Target sequence: MKPAFFPNYTVKDYEIWEGDWELIGGFPVAMSPAPVISHQYVNGAFFRHLDEQLENCAKCHPLQESDWRIYDDTVVRPDTVVVCYKPDKFLTKRPELIIEVLSPSTARLDETTKLELYQTEGVPYYILVDPTKLIAKVYQLKDGRYIKVNDFIDGQCPIELSDCAFELDFGLVFDRVRKALD

Starting binder sequence: SSNEERKQKFIAFLEQIREGAENMDPEDYEAMREEGEMSVILPGSEGDKYPLRSIEDVDRAIEIVRAAQ

Predicted structure:
Amino acid sequence: MKPAFFPNYTVKDYEIWEGDWELIGGFPVAMSPAPVISHQYVNGAFFRHLDEQLENCAKCHPLQESDWRIYDDTVVRPDTVVVCYKPDKFLTKRPELIIEVLSPSTARLDETTKLELYQTEGVPYYILVDPTKLIAKVYQLKDGRYIKVNDFIDGQCPIELSDCAFELDFGLVFDRVRKALD
Amino acid sequence: SSNEERKQKFIAFLEQIREGAENMDPEDYEAMREEGEMSVILPGSEGDKYPLRSIEDVDRAIEIVRAAQ
């Protein structure tokens, strides 16, 4: 007979798991294995744009699919981030910008639990991208709360990070995606 | 007491997932049912994944957790 038990999984448990996992408040969450081509291309297109815009920035640079170890029982792996410090093997301090490209498996978490988590952790910009409709929702942290700046299908959004400022050009990114995926 | 606190936290976590699914546009919900898979680890499962492909799956998971001793 097994005793009733609700294990409190930690980063040390997470480190030995195989597959795509996140750890939320001690609760393991596994996602569908491979993202589809549209998700991969959209995520890459945003990364390329950010890398170009931050080329001359001394301290800020984009990263993809990096683990962010927030607490001993909480590890997330955002699609794309911008960090304004030099990371070690993993992220242990907040990014200043997070982009999540939505998928059927992740949208529930991205729009509820993760939005609250990133707000609490003080992430200045949180961007949710629909890779099918090519629409981006931009949240900016103001006085401890996310305010929705706008929905973008094109145009530019000014981004001000601790070390750099630039225009995030949704028109440029989405036009590139349309040309590639038709 | 401690076990009960963690049980209630897990139920709250599953209810947040349920809320997210309830608020999905019908098109996105159908895509989740057919293509998306998010899995959790239920008590007593020895680490086996339990897939949550629908609101019904989340409700069943909550029932399993509530019944766990």
């Amino acid at each position: 007979m097994k005793p009733a038990f609700f294990p409190n999984y930690t980063v040390k448990d997470y480190e030995i798991w195989e597959g795509d996992w996140e750890l939320i408040g001690g609760f393991p969450v596994a996602m569908s294995p491979a993202p589809v081509i549209s998700h991969q291309y959209v995520n890459g297109a945003f990364f390329r744009h950010l890398d170009e815009q931050l080329e001359n920035c001394a301290k800020c640079h984009p990263l993809q699919e990096s683990d962010w170890r927030i607490y001993d029982d909480t590890v997330v792996r955002p699609d794309t981030v911008v960090v304004c410090y030099k990371p070690d093997k993993f992220l242990t301090k907040r990014p200043e910008l997070i982009i999540e490209v939505l998928s059927p498996s992740t949208a529930r978490l991205d729009e509820t639990t993760k939005l609250e988590l990133y707000q609490t952790e003080g992430v200045p910009y949180y961007i949710l991208v629909d890779p099918t409709k090519l629409i981006a929702k931009v949240y900016q942290l103001k006085d401890g709360r996310y305010i929705k700046v706008n929905d973008f299908i094109d145009g530019q959004c000014p981004i001000e990070l601790s070390d750099c400022a630039f225009e995030l050009d949704f028109g440029l990114v989405f036009d590139r995606v349309r040309k590639a995926l038709d | 007491s401690s076990n009960e606190e963690r049980k209630q936290k897990f139920i709250a976590f599953l209810e947040q997932i349920r809320e997210g699914a309830e608020n999905m546009d019908p098109e996105d919900y159908e895509a989740m049912r057919e293509e998306g898979e998010m899995s959790v680890i239920l008590p007593g499962s020895e680490g086996d994944k339990y897939p949550l492909r629908s609101i019904e799956d989340v409700d069943r998971a909550i029932e399993i957790v509530r019944a766990a001793q």

The target is a bacterial protein containing a putative restriction endonuclease domain. Its site spans a loop around Phe6, strands bearing Trp21, Phe27 and Val29, and a helix bearing Arg108, Leu109, Thr112 and Thr113. The 69-residue binder meets these mainly through its first helix and the loop after its second.

All structures and binding effects here are computed, and none is measured in a laboratory. Each design makes replacements in the incumbent, the best binder so far.

## Design 1

Does the variant with Arg6 to Ile, Met38 to Thr, Ile41 to Leu and Gln69 to Asn weaken or strengthen the predicted association?

Prediction: It weakens it greatly, and no reliable complex emerges. In the incumbent, Arg6 hydrogen-bonds to target Phe6, Pro7 and Asn8, which an isoleucine side chain cannot do. That is a plausible cause, though the other replacements may contribute.

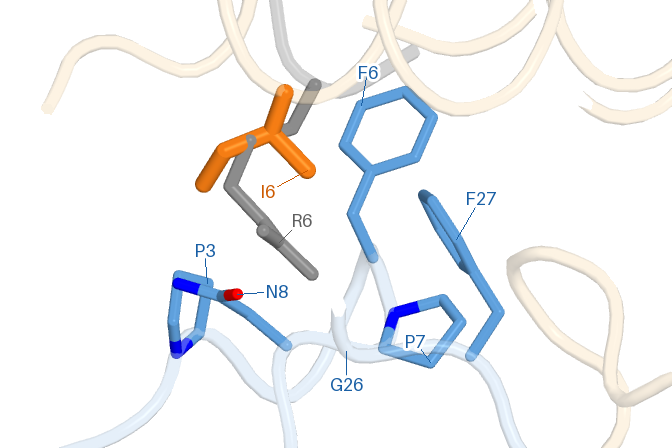
Arg6 to Ile near target Phe6, Pro7 and Asn8, with the old side chain gray, the new one orange and target residues blue. The close-ups each come from a single predicted structure, whose polar contacts are dashed; the description keeps to bonds found in a majority of the models.

## Design 2

Would one anticipate the Gln16 to Ile variant to bind less well than the incumbent?

Prediction: No, comparable binding is anticipated, and the incumbent stays. This first-helix position gives up a hydrogen bond to target Thr113 and instead rests against target Arg108 and Leu109. Nonpolar contact may offset the lost bond.

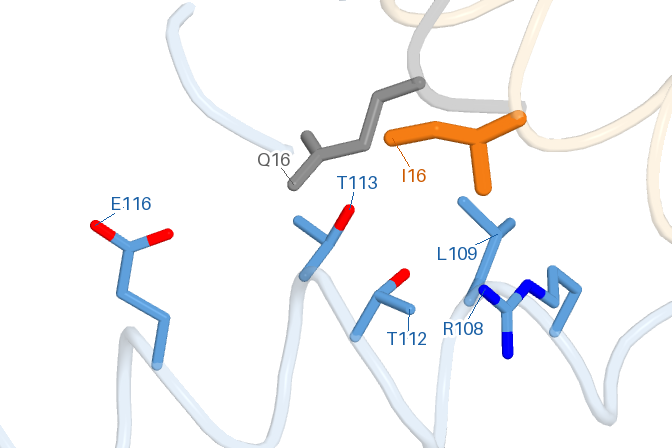
Gln16 to Ile beside target Arg108, Leu109 and Thr113.

## Design 3

What do Gln16 to Ser, Asp25 to Glu, Ser39 to Ile and Leu52 to Arg do to predicted affinity?

Prediction: They lower it sharply, leaving the binder's placement uncertain. The incumbent's Ser39 and Leu52 make backbone hydrogen bonds to target Ala30 and Arg108. A new arginine near Arg108 might be repelled, but its effect is not isolated.

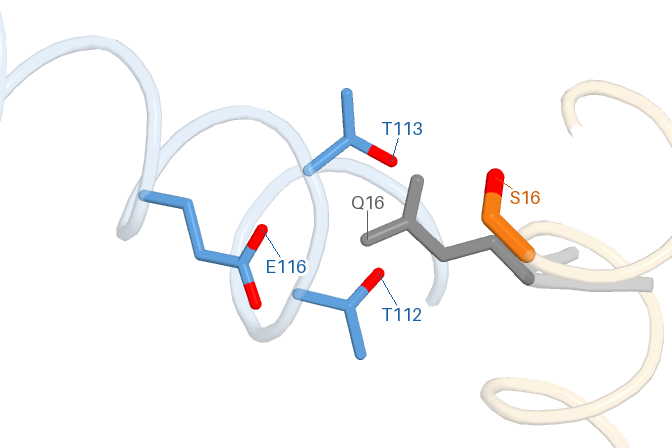
Gln16 to Ser, overlaid on the incumbent's pose, near target Thr112 and Thr113.

## Design 4

Do Asn3 to Trp, Gly20 to Gln, Met32 to Thr and Glu46 to Tyr favour binding or disfavour it?

Prediction: They strongly disfavour it, with no dependable binding arrangement. Asn3's hydrogen bond to the target Phe6 backbone, Met32's packing against target Pro104 and Arg108, and Glu46's salt bridge to target Lys2 are all at risk together.

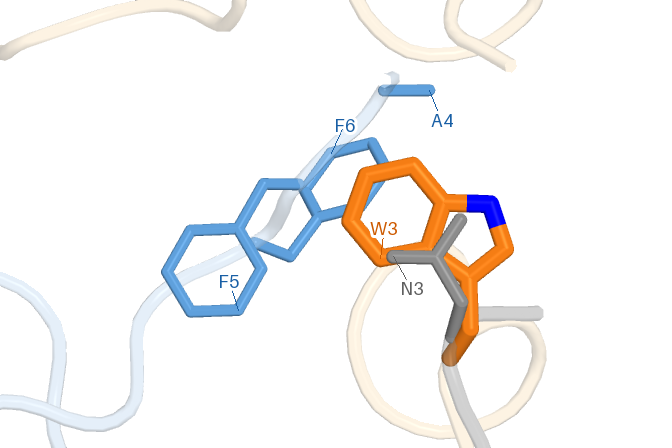
Asn3 to Trp, overlaid on the incumbent's pose, near target Ala4, Phe5 and Phe6.

## Design 5

Do Lys9 to Glu, Phe10 to Met, Gly20 to Ile and Ile41 to His weaken or strengthen the association?

Prediction: They weaken it severely, and the binder finds no convincing position. The incumbent's Lys9 and Phe10 lie against target Phe27, and Ile41 against target Trp21 and Pro28. Glutamate and histidine may suit these nonpolar surfaces poorly.

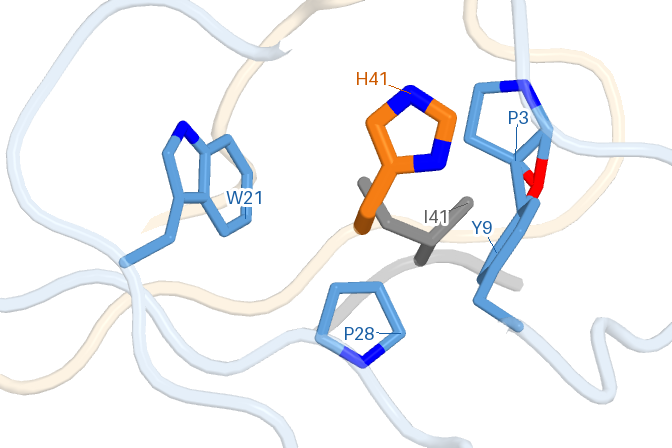
Ile41 to His beside target Trp21 and Pro28.

## Design 6

Would one anticipate the Gln16 to Gly variant to bind less well than the incumbent?

Prediction: No, better binding is anticipated, and this becomes the incumbent. The bond to target Thr113 gives way to one from Gly16's backbone to target Thr112. Binder Ile17 and Gly36 also gain contacts with target Arg108, although Asn3 loses its bond to target Phe6. Removing the side chain may let the helices sit closer.

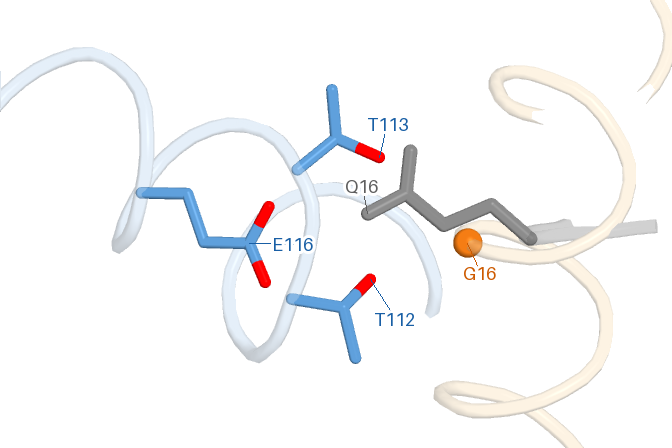
Gln16 to Gly near target Thr112 and Thr113.

## Design 7

What do Phe10 to Leu, Ile17 to Leu, Arg33 to Lys and Met38 to Leu do to predicted affinity?

Prediction: They raise it, and all four join Gly16 in the new incumbent. Leu10 still covers target Phe6 and Phe27, and Leu17 target Arg108 and Leu109. Leu38 keeps target Val29 but loses Met31 and Arg108, while position 33 has no lasting contact before or after. Binder Asn3 regains its bond to target Phe6, and Gly36 loses its bond to Arg108. These shifts do not clearly explain the gain, and no single replacement can take credit.

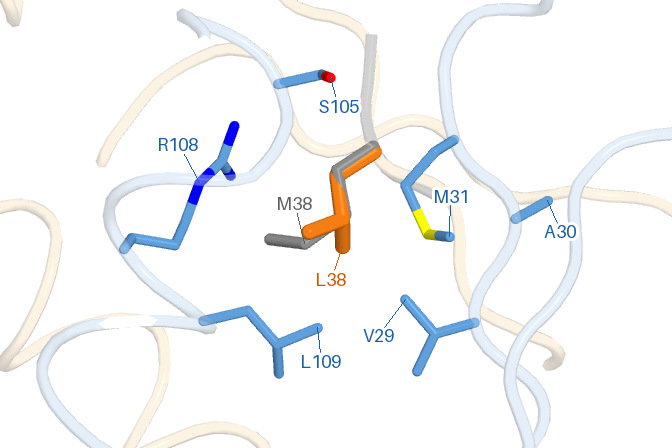
Met38 to Leu near target Val29, Met31 and Arg108.

## Design 8

Do Asn3 to Ile, Glu19 to Gln, Leu52 to Glu and Gln69 to Val favour binding or disfavour it?

Prediction: They heavily disfavour it, and no trustworthy complex forms. The incumbent's Asn3 and Gln69 hold the target backbone around Ala4 from both ends of the binder. Isoleucine cannot supply Asn3's side-chain hydrogen bonds, which is one possible cause.

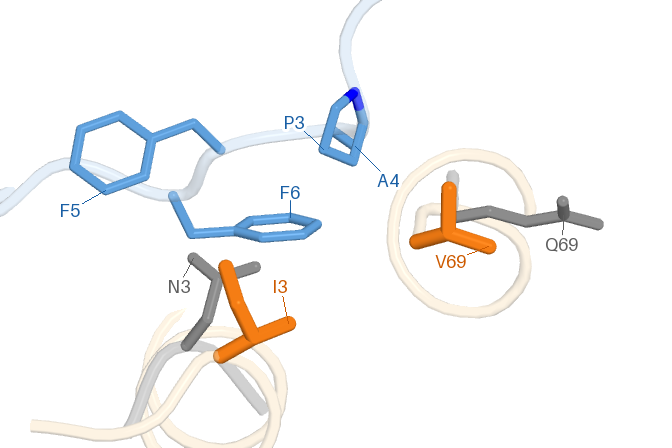
Asn3 to Ile and Gln69 to Val, overlaid on the incumbent's pose, near target Ala4 and Phe6.

## Design 9

Does Leu52 to Tyr weaken or strengthen the association?

Prediction: It weakens it greatly, leaving the docking unresolved. Leu52, in a loop, bonds to target Arg108 through its backbone, which tyrosine could also do, so the contacts do not explain this. Perhaps the leucine side chain helps shape the loop.

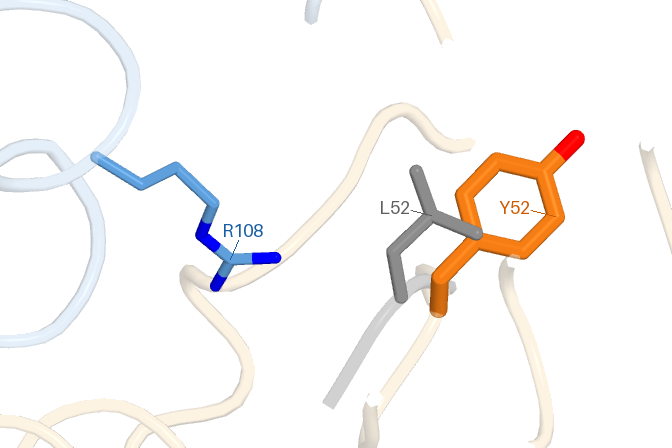
Leu52 to Tyr, overlaid on the incumbent's pose, near target Arg108.

## Design 10

Would one anticipate the variant with Arg6 to Leu, Leu17 to Gln, Glu35 to Leu and Ala68 to Ile to bind less well than the incumbent?

Prediction: Yes, far weaker binding is anticipated, without a credible pose. Leucine cannot reproduce Arg6's hydrogen bonds to target Pro7, Asn8 and Gly25, and glutamine puts a polar group where Leu17 meets target Leu109. Either could matter.

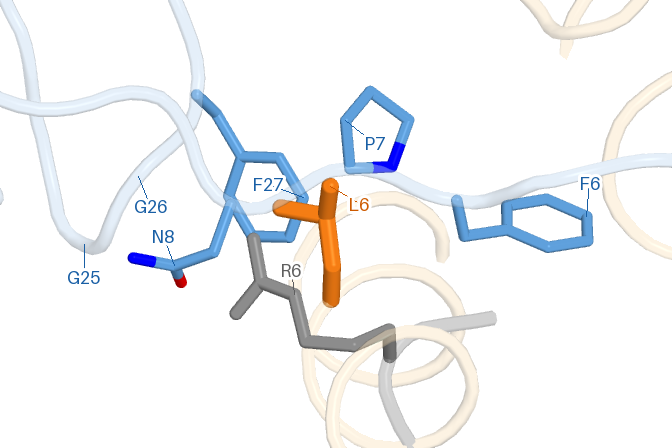
Arg6 to Leu, overlaid on the incumbent's pose, near target Pro7, Asn8 and Gly25.

## Design 11

What does Arg6 to Lys do to predicted affinity?

Prediction: It lowers it sharply. Lysine only grazes target Phe6, Pro7, Asn8 and Phe27, and arginine's hydrogen bonds disappear. Binder Asn3 and Gln69 also lose their bonds to target Phe6 and Ala4. Since the charge is unchanged, arginine's flat guanidinium group, which donates hydrogen bonds in several directions, is probably what matters.

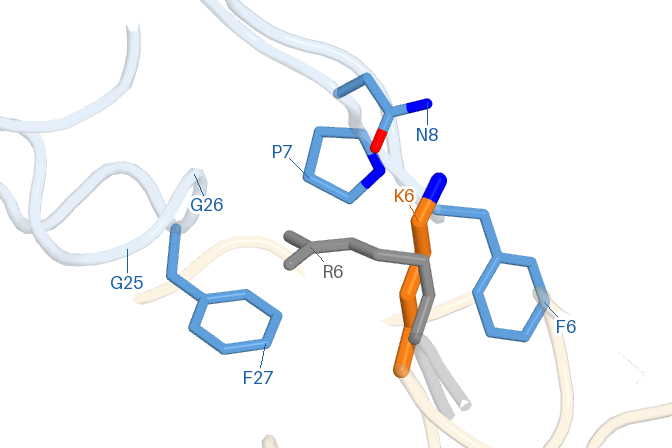
Arg6 to Lys beside target Phe6, Pro7, Asn8 and Phe27.

## Design 12

Do Ala31 to Gln, Leu38 to Arg, Ser39 to Ala and Leu52 to Ala favour binding or disfavour it?

Prediction: They strongly disfavour it, and the binder has no well-defined placement. The incumbent's Ala31 touches target Pro104, and Leu38 touches target Val29. Larger polar side chains may fit badly there, though the two new alanines could also contribute.

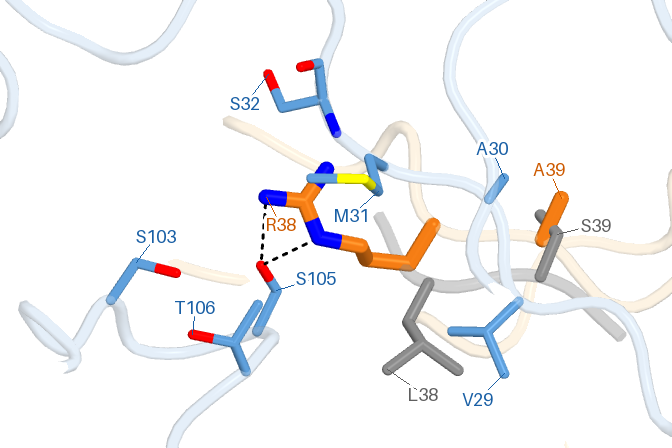
Leu38 to Arg and Ser39 to Ala near target Val29, Ala30 and Met31.

## Design 13

Do Arg6 to Gln, Phe13 to Leu, Leu38 to Met and Glu46 to Asp weaken or strengthen the association?

Prediction: They weaken it. Gln6 keeps a hydrogen bond to target Pro7 but loses those to Asn8 and Gly25. Leu13 no longer reaches target Ile24 or Val29, Met38 adds target Met31, and position 46 stays out of steady contact. Glutamine's remaining bond may be why the loss is milder than with lysine, though the accompanying replacements cloud that comparison.

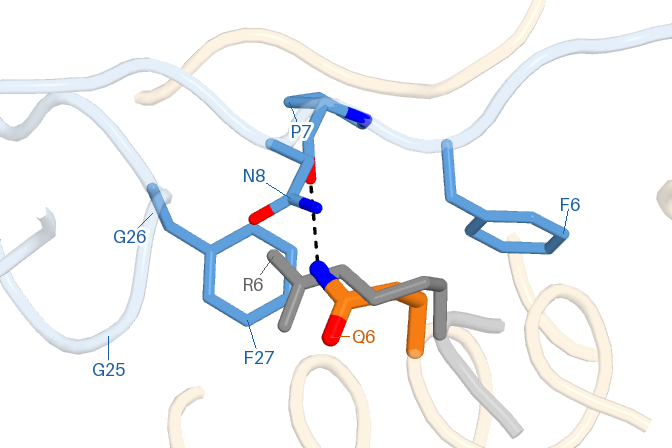
Arg6 to Gln near target Pro7, Asn8 and Gly25.

## Design 14

Would one anticipate the variant with Glu37 to Asp, Leu38 to Glu, Ile41 to Met and Gln69 to Asn to bind less well than the incumbent?

Prediction: Yes, much weaker binding is anticipated, with no reliable complex. The incumbent's Glu37 makes backbone bonds with target Ser32, and neighbouring Leu38 covers target Val29. A charge against that valine may unsettle the loop, but this is not tested alone.

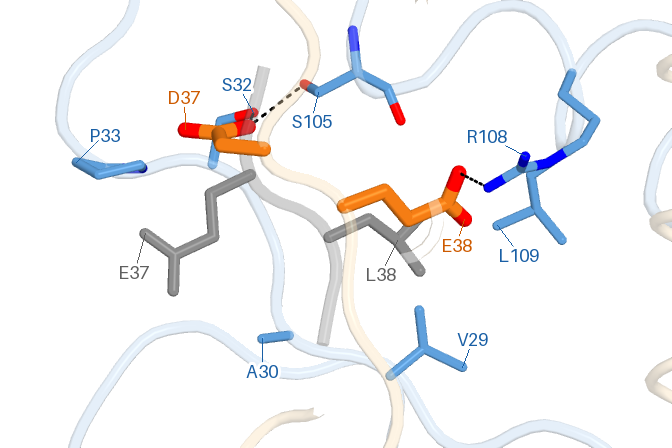
Leu38 to Glu and Glu37 to Asp near target Val29 and Ser32.

## Design 15

What does Leu17 to Arg do to predicted affinity?

Prediction: It lowers it severely, and the binding arrangement becomes uncertain. Leu17 nestles against target Arg108 and Leu109. Arginine would bring like charge to the former and a polar group to the latter, so this spot probably needs a nonpolar side chain.

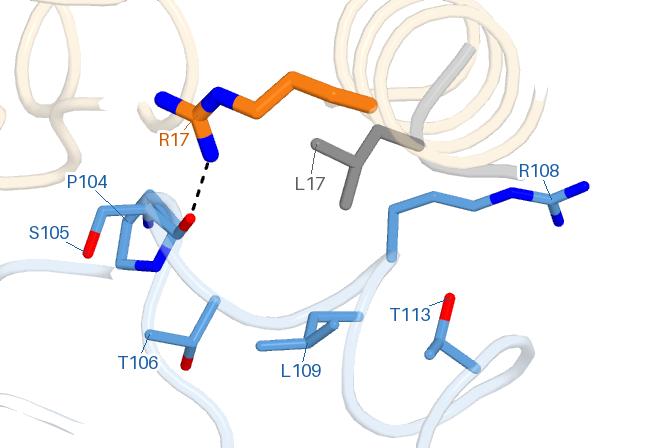
Leu17 to Arg beside target Arg108 and Leu109.

## Design 16

Do Ala21 to Val, Asp25 to Gln, Gly36 to His and Leu38 to Val favour binding or disfavour it?

Prediction: They heavily disfavour it, yielding no convincing complex. Glutamine cannot keep Asp25's salt bridge to target Lys133. Ala21 and Gly36 only brush target Arg108, yet may lack room to grow. The causes cannot be separated.

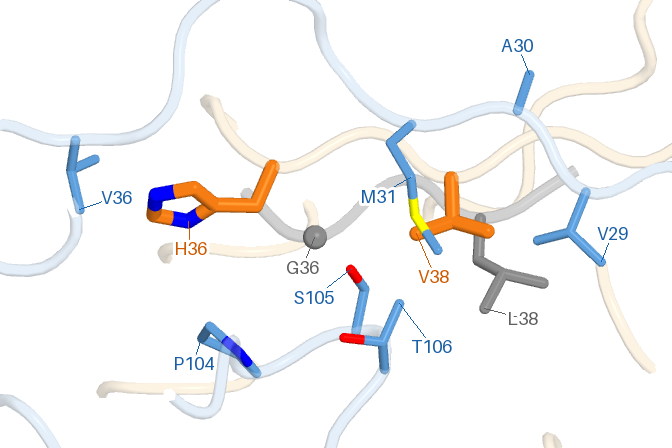
Leu38 to Val and Gly36 to His near target Val29, Pro104 and Ser105.

## Design 17

Does Gly20 to Glu weaken or strengthen the association?

Prediction: It weakens it greatly, leaving no dependable pose. Gly20 only skims target Arg108 and Thr112, and glutamate might seem a natural partner for that arginine. Crowding between the helices is a plausible explanation, consistent with the poor designs carrying glutamine or isoleucine here.

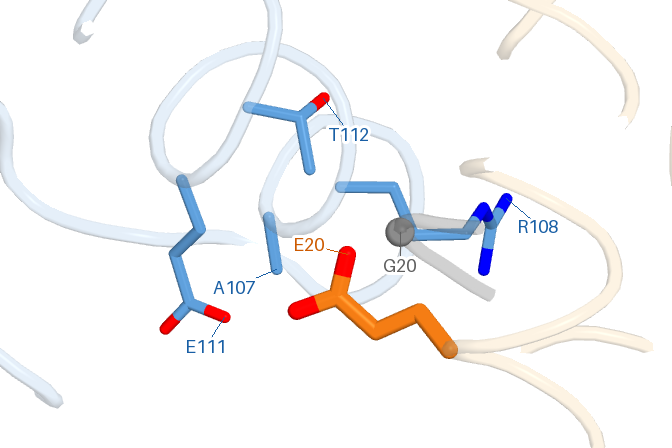
Gly20 to Glu near target Arg108, Glu111 and Thr112.

## Design 18

Would one anticipate the variant with Lys9 to His, Asp25 to Gln, Leu52 to Ala and Ala68 to Trp to bind less well than the incumbent?

Prediction: Yes, far weaker binding is anticipated, and the docking is unresolved. Tryptophan may crowd target Phe6 where Ala68 fits, but the salt bridge to target Lys133 is also forfeited, and positions 9 and 52 change too.

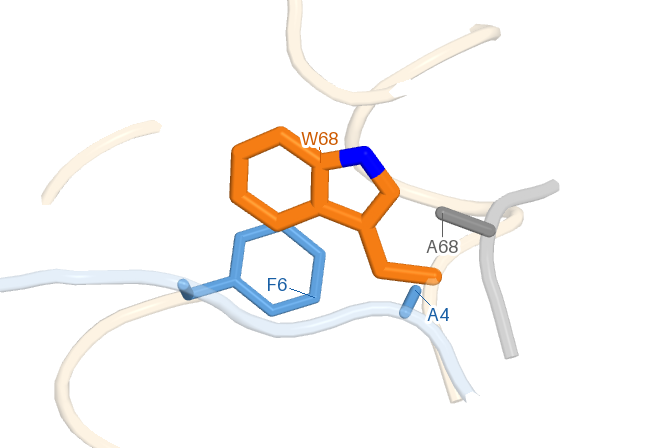
Ala68 to Trp, overlaid on the incumbent's pose, near target Ala4 and Phe6.

## What the target wants

The best overall is design 7, carrying Phe10 to Leu, Gln16 to Gly, Ile17 to Leu, Arg33 to Lys and Met38 to Leu. It is predicted to bind far better than the starting binder, with a confidently modelled interface.

Final binder sequence: SSNEERKQKLIAFLEGLREGAENMDPEDYEAMKEEGELSVILPGSEGDKYPLRSIEDVDRAIEIVRAAQ

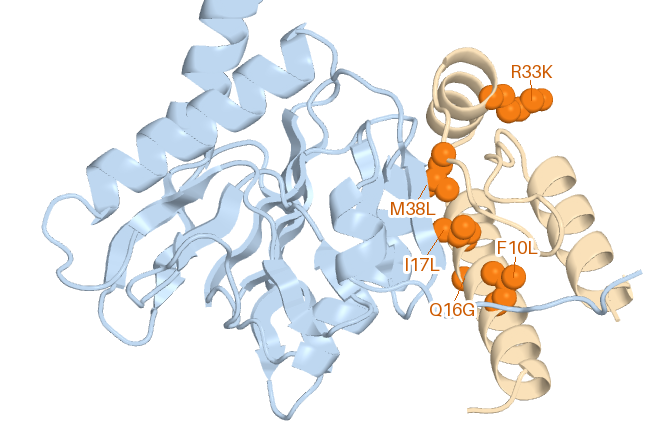
The final complex, with the target pale blue, the binder pale orange and side chains differing from the start as orange spheres.

Single replacements give the clearest guidance. The predictions favour arginine at binder position 6, bonding to target Pro7, Asn8 and Gly25. Against the target helix they favour glycine at 16 and 20 and a nonpolar residue at 17, with leucine retained at 52.

On less direct evidence, they favour nonpolar side chains at binder positions 10, 13, 38 and 41, covering target Phe6, Phe27, Val29 and Trp21. The modelled interface also draws on binder Asn3's hydrogen bonds, Asp25's salt bridge, and backbone bonds from positions 37, 39 and 69.

The predictions argue against treating lysine as a substitute for Arg6, placing charge at 17, adding bulk at 20 or putting tyrosine at 52.